# A minibinder against a HicA-like toxin

An arginine stood out from a helix of the target, a HicA-like toxin, offering both a positive charge and a long stem to pack against. Beside it lay a methionine and lysines, with a tryptophan on a nearby strand and a proline farther along. An 86-residue minibinder faced this surface with its first and third helices.

Target: MAAGRTREVMKLIKQLGSPRHGCTIDRTKSGHWKVTRPGHQPVIISSSPSDAHAVRNARADVRRYLGITL

Starting binder: SPEEEEADRIIEELMSSVVSLIKEAKRNGIPVEATKEKIEELVRRVRAEVEAMGDEEAEELVEDIFEFGLDKLEALERKREAEAAQ

Co-folded model of the target and the binder:
Amino acid sequence: MAAGRTREVMKLIKQLGSPRHGCTIDRTKSGHWKVTRPGHQPVIISSSPSDAHAVRNARADVRRYLGITL
Amino acid sequence: SPEEEEADRIIEELMSSVVSLIKEAKRNGIPVEATKEKIEELVRRVRAEVEAMGDEEAEELVEDIFEFGLDKLEALERKREAEAAQ
Repeated sequence: MAAGRTREVMKLIKQLGSPRHGCTIDRTKSGHWKVTRPGHQPVIISSSPSDAHAVRNARADVRRYLGITL
Repeated sequence: SPEEEEADRIIEELMSSVVSLIKEAKRNGIPVEATKEKIEELVRRVRAEVEAMGDEEAEELVEDIFEFGLDKLEALERKREAEAAQ
């Protein structure tokens, strides 16, 4: 249970939700976050990442697949 | 800690609820004003709960989520205005 990691994810989702990025934020049935941007592959972000590597990988996926650097 | 986990659950549920309200507004053509009122009510209740816990970071996240919701609603309103103007 990495409570601090959960808040890192919430901050990431909030940043991605800014209207300037044109992303849609949704919740998957398994409880993860799905971020979509028209013309890009979707990114799935765990709501409860197990460690810092998972959060860092989520940021890398966002950059790689959504073209957004945070 | 169990206290941090509870605050985390509350914060995650708030974000999920705000996302859901915006999605419903888009899907069903719900007026921005009505959706804003629902978000304000939800945020008010969650703010009081988090303040009672004394978790300052969680308090900041509640306000961040509120701002997120308002920004999304403003964008939705502008989109609807643009579509009506064509």

All structures and binding effects here are model predictions, and experiments might show otherwise. Each variant mutated the incumbent, the best binder so far, and was compared with it.

## The target surface from Arg7 to Pro19

The first variant combined I11M, L61V and K72R, and predicted binding was improved. Binder Met11 kept the isoleucine's contact with target Met10 and also reached Arg7, while binder Val61 stayed against Arg7 and exchanged Lys11 for Met10. Binder Arg72 hydrogen-bonded to the backbone of target Gly17 and Cys23, as the lysine had. Closer packing around the target's methionine may have helped, but no mutation could be credited alone. This variant became the incumbent.

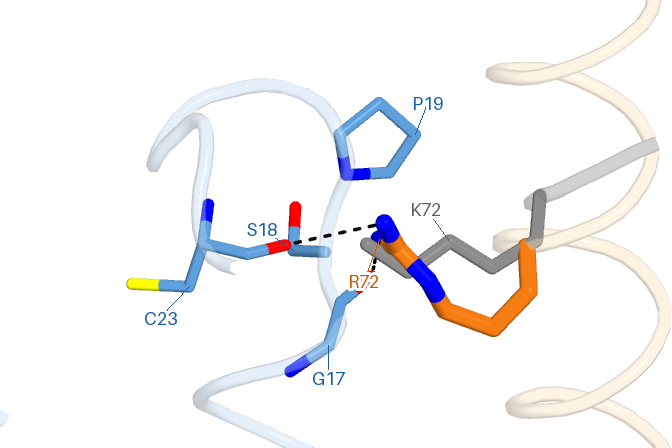
K72R near target Gly17, Ser18, Pro19 and Cys23, with the old side chain gray, the new one orange and target residues blue. Only one of the repeated predictions is pictured each time, with dashes for its possible hydrogen bonds; the text follows the consensus of the predictions, so the two can differ.

E57Q left predicted binding essentially unchanged and was not kept. The binder's glutamine replaced a salt bridge to target Arg7 with a hydrogen bond. Binder Asp8 and Asp55 also paired with that arginine, which perhaps made this charge dispensable.

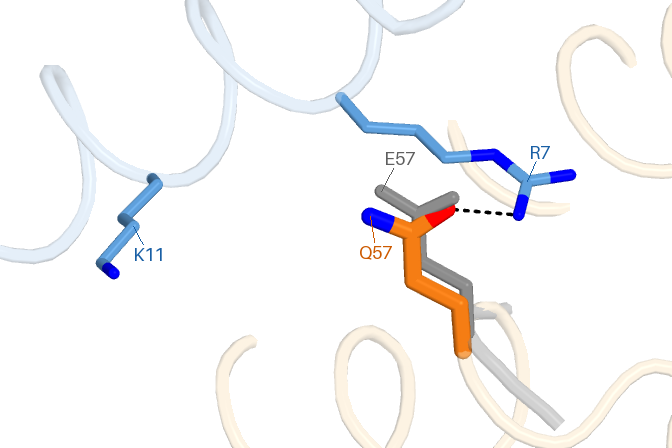
E57Q beside target Arg7 and Lys11.

With A75I, computed binding went up. The binder's alanine had only grazed target Pro19, whereas isoleucine rested against it, probably covering more of the nonpolar ring. Ile75 was carried forward.

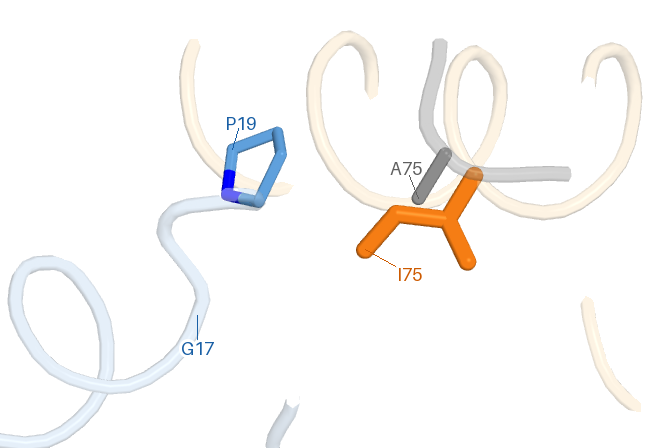
A75I with target Gly17 and Pro19.

## The binder's first helix

E4D and V19S together made no appreciable difference to computed binding, so the incumbent stayed. Binder position 4 remained at the fringe of target Arg7. Binder Val19 had leaned on target Trp33, which serine scarcely reached, suggesting that this contact mattered little.

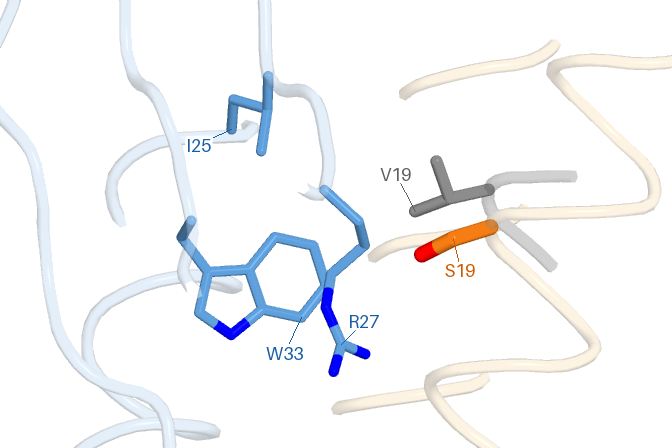
V19S near target Ile25, Arg27 and Trp33.

Next came E4K with E5I, and predicted binding was again about the same. Binder Lys4 only brushed target Arg7, and position 5 had no lasting contact with either side chain. Such distance may explain why even a charge reversal was tolerated. Neither mutation was retained.

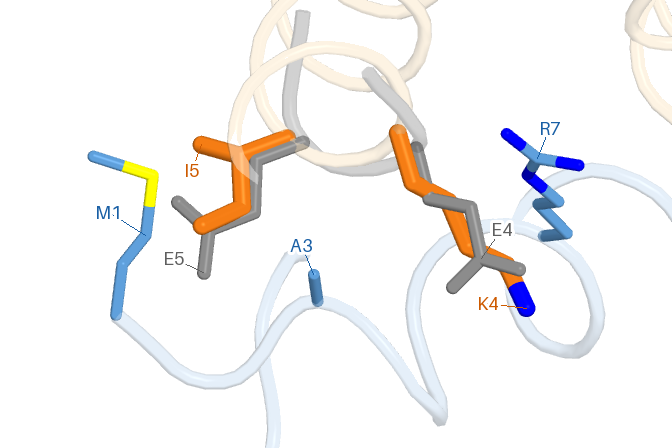
E4K and E5I near target Met1, Ala3 and Arg7.

D8E was predicted to destabilize the complex severely and was discarded. Binder Asp8 had nestled against target Ala3, Thr6 and Arg7, forming a salt bridge with the arginine. Glutamate lost Arg7 and hydrogen-bonded to Thr6 instead. The charge was the same, so the extra methylene presumably fitted this spot poorly.

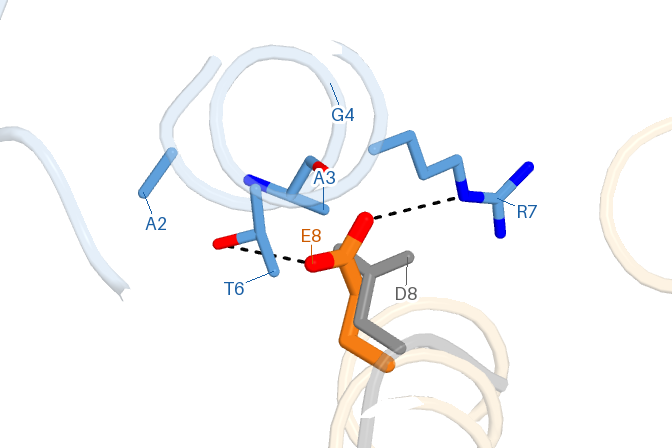
D8E among target Ala2, Ala3, Gly4, Thr6 and Arg7.

## The binder's third helix and the target's Arg27 edge

D64E was predicted to stabilize the complex, giving a new incumbent. Both binder side chains lay against target Lys14, so the contacts offered no clear explanation. Glutamate's longer reach toward the lysine, or its greater preference for helices, may have contributed.

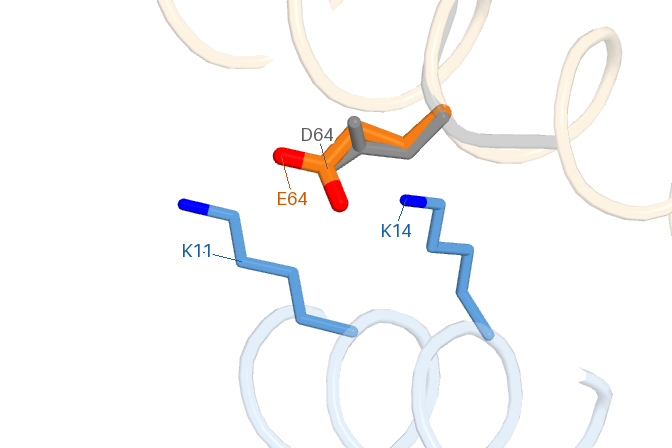
D64E beside target Lys11 and Lys14.

Computed binding hardly moved with S16G, which was set aside. Serine and glycine alike only skimmed target Arg27 and Trp33, so the binder apparently had little to lose there.

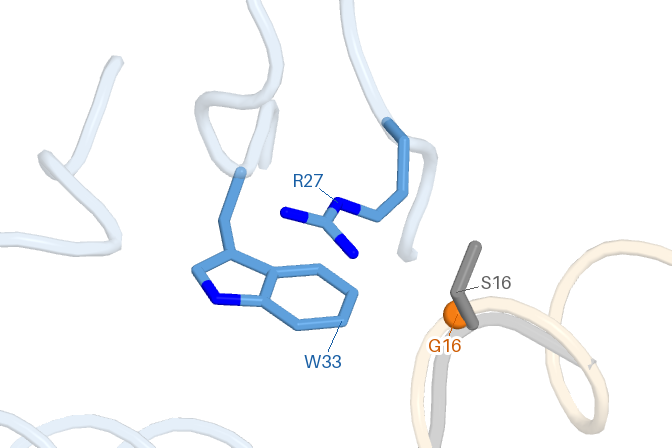
S16G near target Arg27 and Trp33.

When A58E was paired with E64S, computed binding went down. Binder Glu58 gained packing and a salt bridge with target Arg7, but binder Asp55 lost its own bridge to that residue. Meanwhile, binder Ser64 fell almost out of reach of target Lys14. The variant seemed to trade one arginine partner for another while giving up lysine packing, and it was dropped.

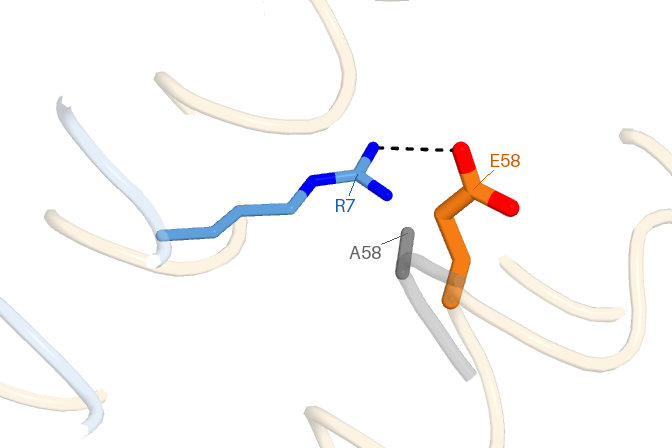
A58E facing target Arg7.

The combination of E5Y, V61A and I75V sharply reduced predicted binding, leaving the incumbent in place. Binder Tyr5 found no stable partner, and Val75 still met target Pro19. Binder Ala61, however, lost the valine's contacts with target Arg7 and Met10. That gap was a plausible cause, although it was not tested separately.

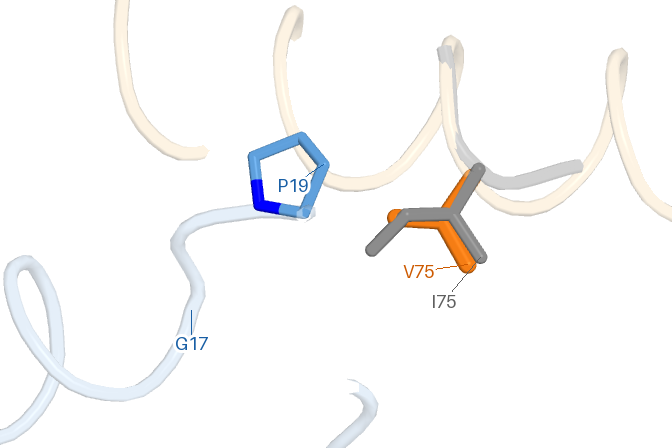
I75V with target Gly17 and Pro19.

D71E was predicted to destabilize the complex and was not adopted. The binder's glutamate sat against target Pro19 just as aspartate had. Elsewhere, binder Val19 gained contact with target Ile25, and binder Glu64 with target Lys11, so the contacts did not account for the decline.

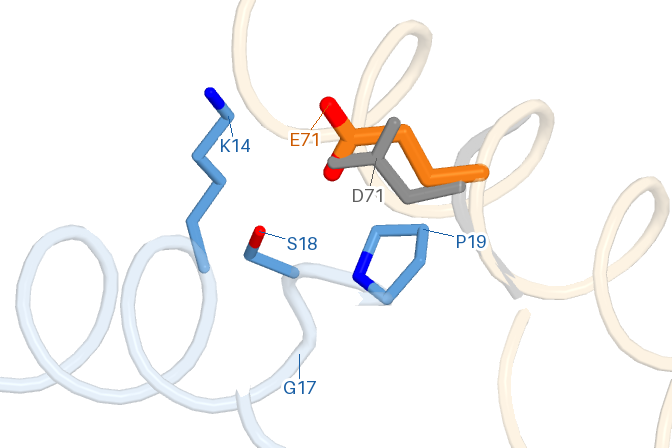
D71E near target Lys14, Gly17, Ser18 and Pro19.

A variant with S16A, D71N and E83R showed no real change in predicted binding, and the incumbent stood. Binder Ala16 settled against target Arg27, while position 83 remained clear of the target. Binder Asn71 preserved the contact with target Pro19, hinting that this position did not need a charge.

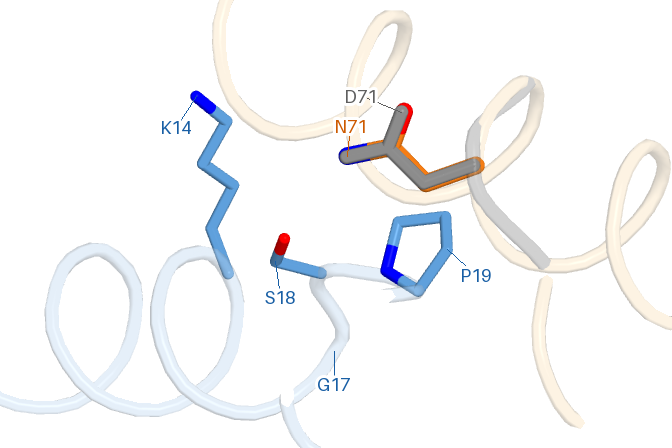
D71N beside target Lys14, Gly17, Ser18 and Pro19.

## Around target Met10, Trp33 and their neighbors

E12I and A58G together improved predicted binding, and both were carried forward. Binder Glu12 had made only glancing contact with target Thr6, Met10, Arg27, Ser47 and Ser48. Isoleucine packed against Thr6 and Met10, a sensible match for their methyl groups. Binder position 58 stayed marginal to target Arg7, and binder Val19 shifted from target Trp33 to Ile25. Ile12 looked the likelier contributor, but neither mutation was isolated.

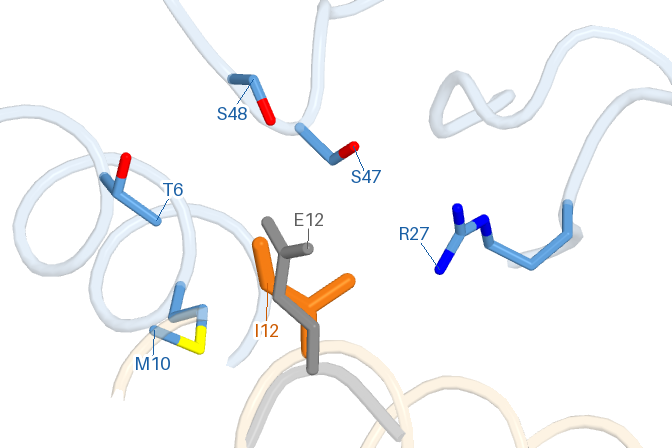
E12I among target Thr6, Met10, Arg27, Ser47 and Ser48.

S16G, D71N and K79E left computed binding about level and were not kept. Binder Ser16 had by then come to rest on target Arg27. Glycine loosened that contact, while binder Glu13 formed a salt bridge with the arginine, possibly compensating. Binder Asn71 stayed on target Pro19, and position 79 had no steady partner before or after.

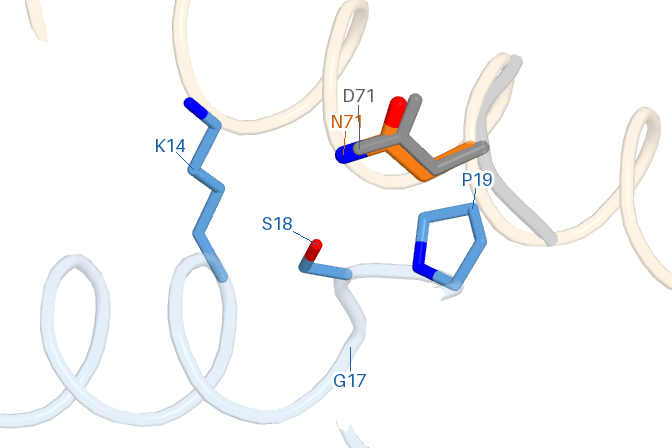
D71N with target Lys14, Gly17, Ser18 and Pro19.

With only S16G and D71N, predicted binding was likewise unchanged, and the incumbent remained. The same exchange occurred at target Arg27, suggesting that the charge at binder position 79 had been incidental.

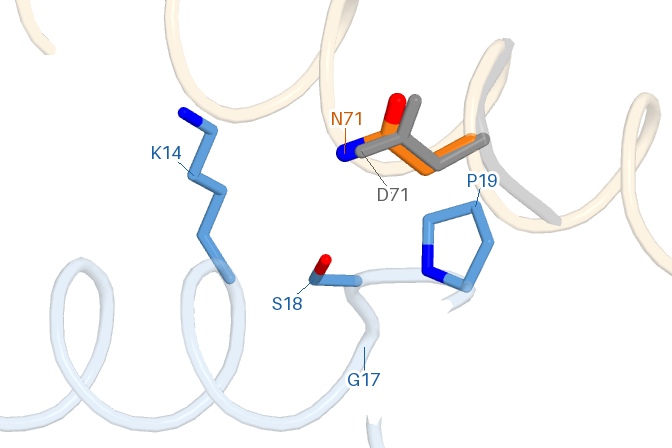
D71N next to target Lys14, Gly17, Ser18 and Pro19.

D8E was tried on this newer incumbent, and computed binding went down. This time the binder's glutamate kept the aspartate's contacts with target Ala3, Thr6 and Arg7, salt bridge included. A broken bridge therefore could not explain both results, and a less comfortable fit for the longer side chain seemed more likely. Asp8 stayed.

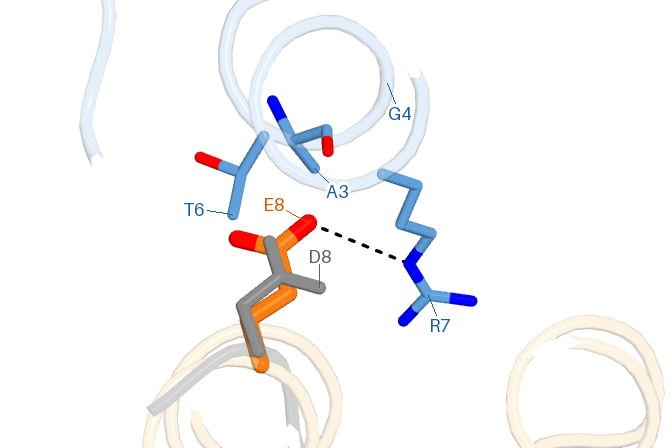
D8E near target Ala3, Gly4, Thr6 and Arg7.

Combining D8E, M15F and K23R reduced predicted binding, so none was retained. Binder Glu8 held target Arg7 but lost Ala3, and binder Arg23 gave up the lysine's faint contact with target Asp26. Binder Phe15 occupied the methionine's place among target Met10, Ile13, Lys14 and Trp33, while binder Phe68 lost touch with Ile13. Since D8E was unfavorable alone, the phenylalanine's share was uncertain.

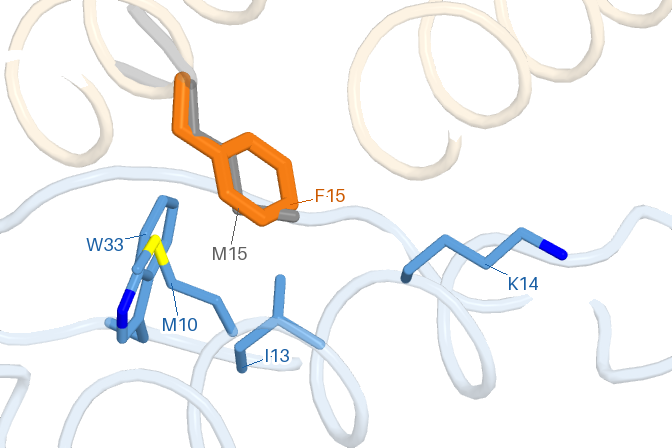
M15F among target Met10, Ile13, Lys14 and Trp33.

M15W was predicted to destabilize the complex strongly and was rejected. The binder's tryptophan touched the same target residues as methionine, but binder Val19 lost target Ile25 and binder Phe68 lost target Ile13. The rigid, bulky ring probably crowded a hollow to which flexible methionine could adapt.

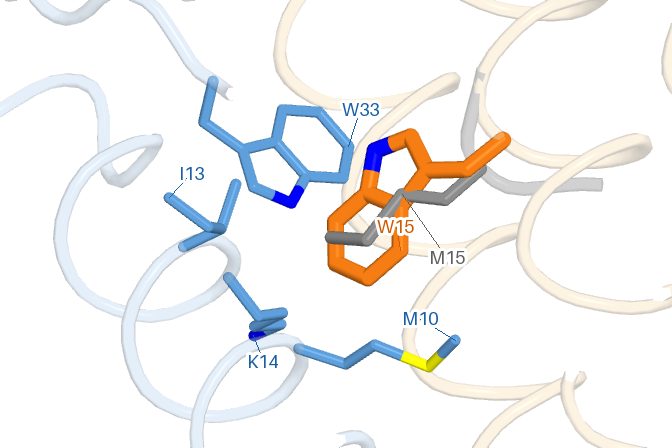
M15W among target Met10, Ile13, Lys14 and Trp33.

## The whole interface

The best design was the incumbent established by E12I and A58G, which also carried I11M, L61V, D64E, K72R and A75I. Its predicted binding was greatly improved over the start, and its interface was modelled with confidence.

Final binder: SPEEEEADRIMIELMSSVVSLIKEAKRNGIPVEATKEKIEELVRRVRAEVEAMGDEEGEEVVEEIFEFGLDRLEILERKREAEAAQ

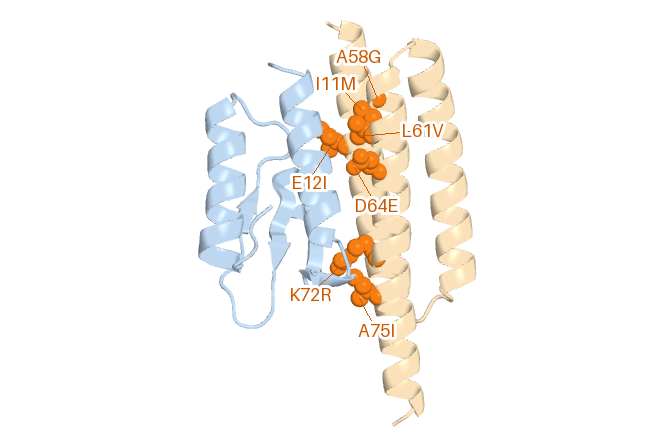
The final complex, with the target pale blue, the binder pale orange and side chains that differ from the start as orange spheres.

The predictions favored a snug nonpolar center. Binder Met11, Ile12, Met15 and Val61 surrounded target Met10, with Met15 also reaching Ile13, Lys14 and Trp33, and binder Phe68 lying across Ile13, Lys14, Gly17 and Ile25. At the far end, target Pro19 was better served by isoleucine than alanine at binder position 75, while binder Arg72 hydrogen-bonded to the target backbone nearby.

Around that center, the predictions favored acids of the right length. Target Arg7 paired with binder Asp8, Asp55 and Glu57, though glutamine also served at 57. Near target Lys14, binder Glu67 supplied a salt bridge and position 64 preferred glutamate to aspartate. Binder position 71 accepted aspartate or, in the combinations tried, asparagine. The choices to avoid were glutamate at binder positions 8 and 71, tryptophan at 15 and, less certainly, a side chain at 61 too small to reach the target.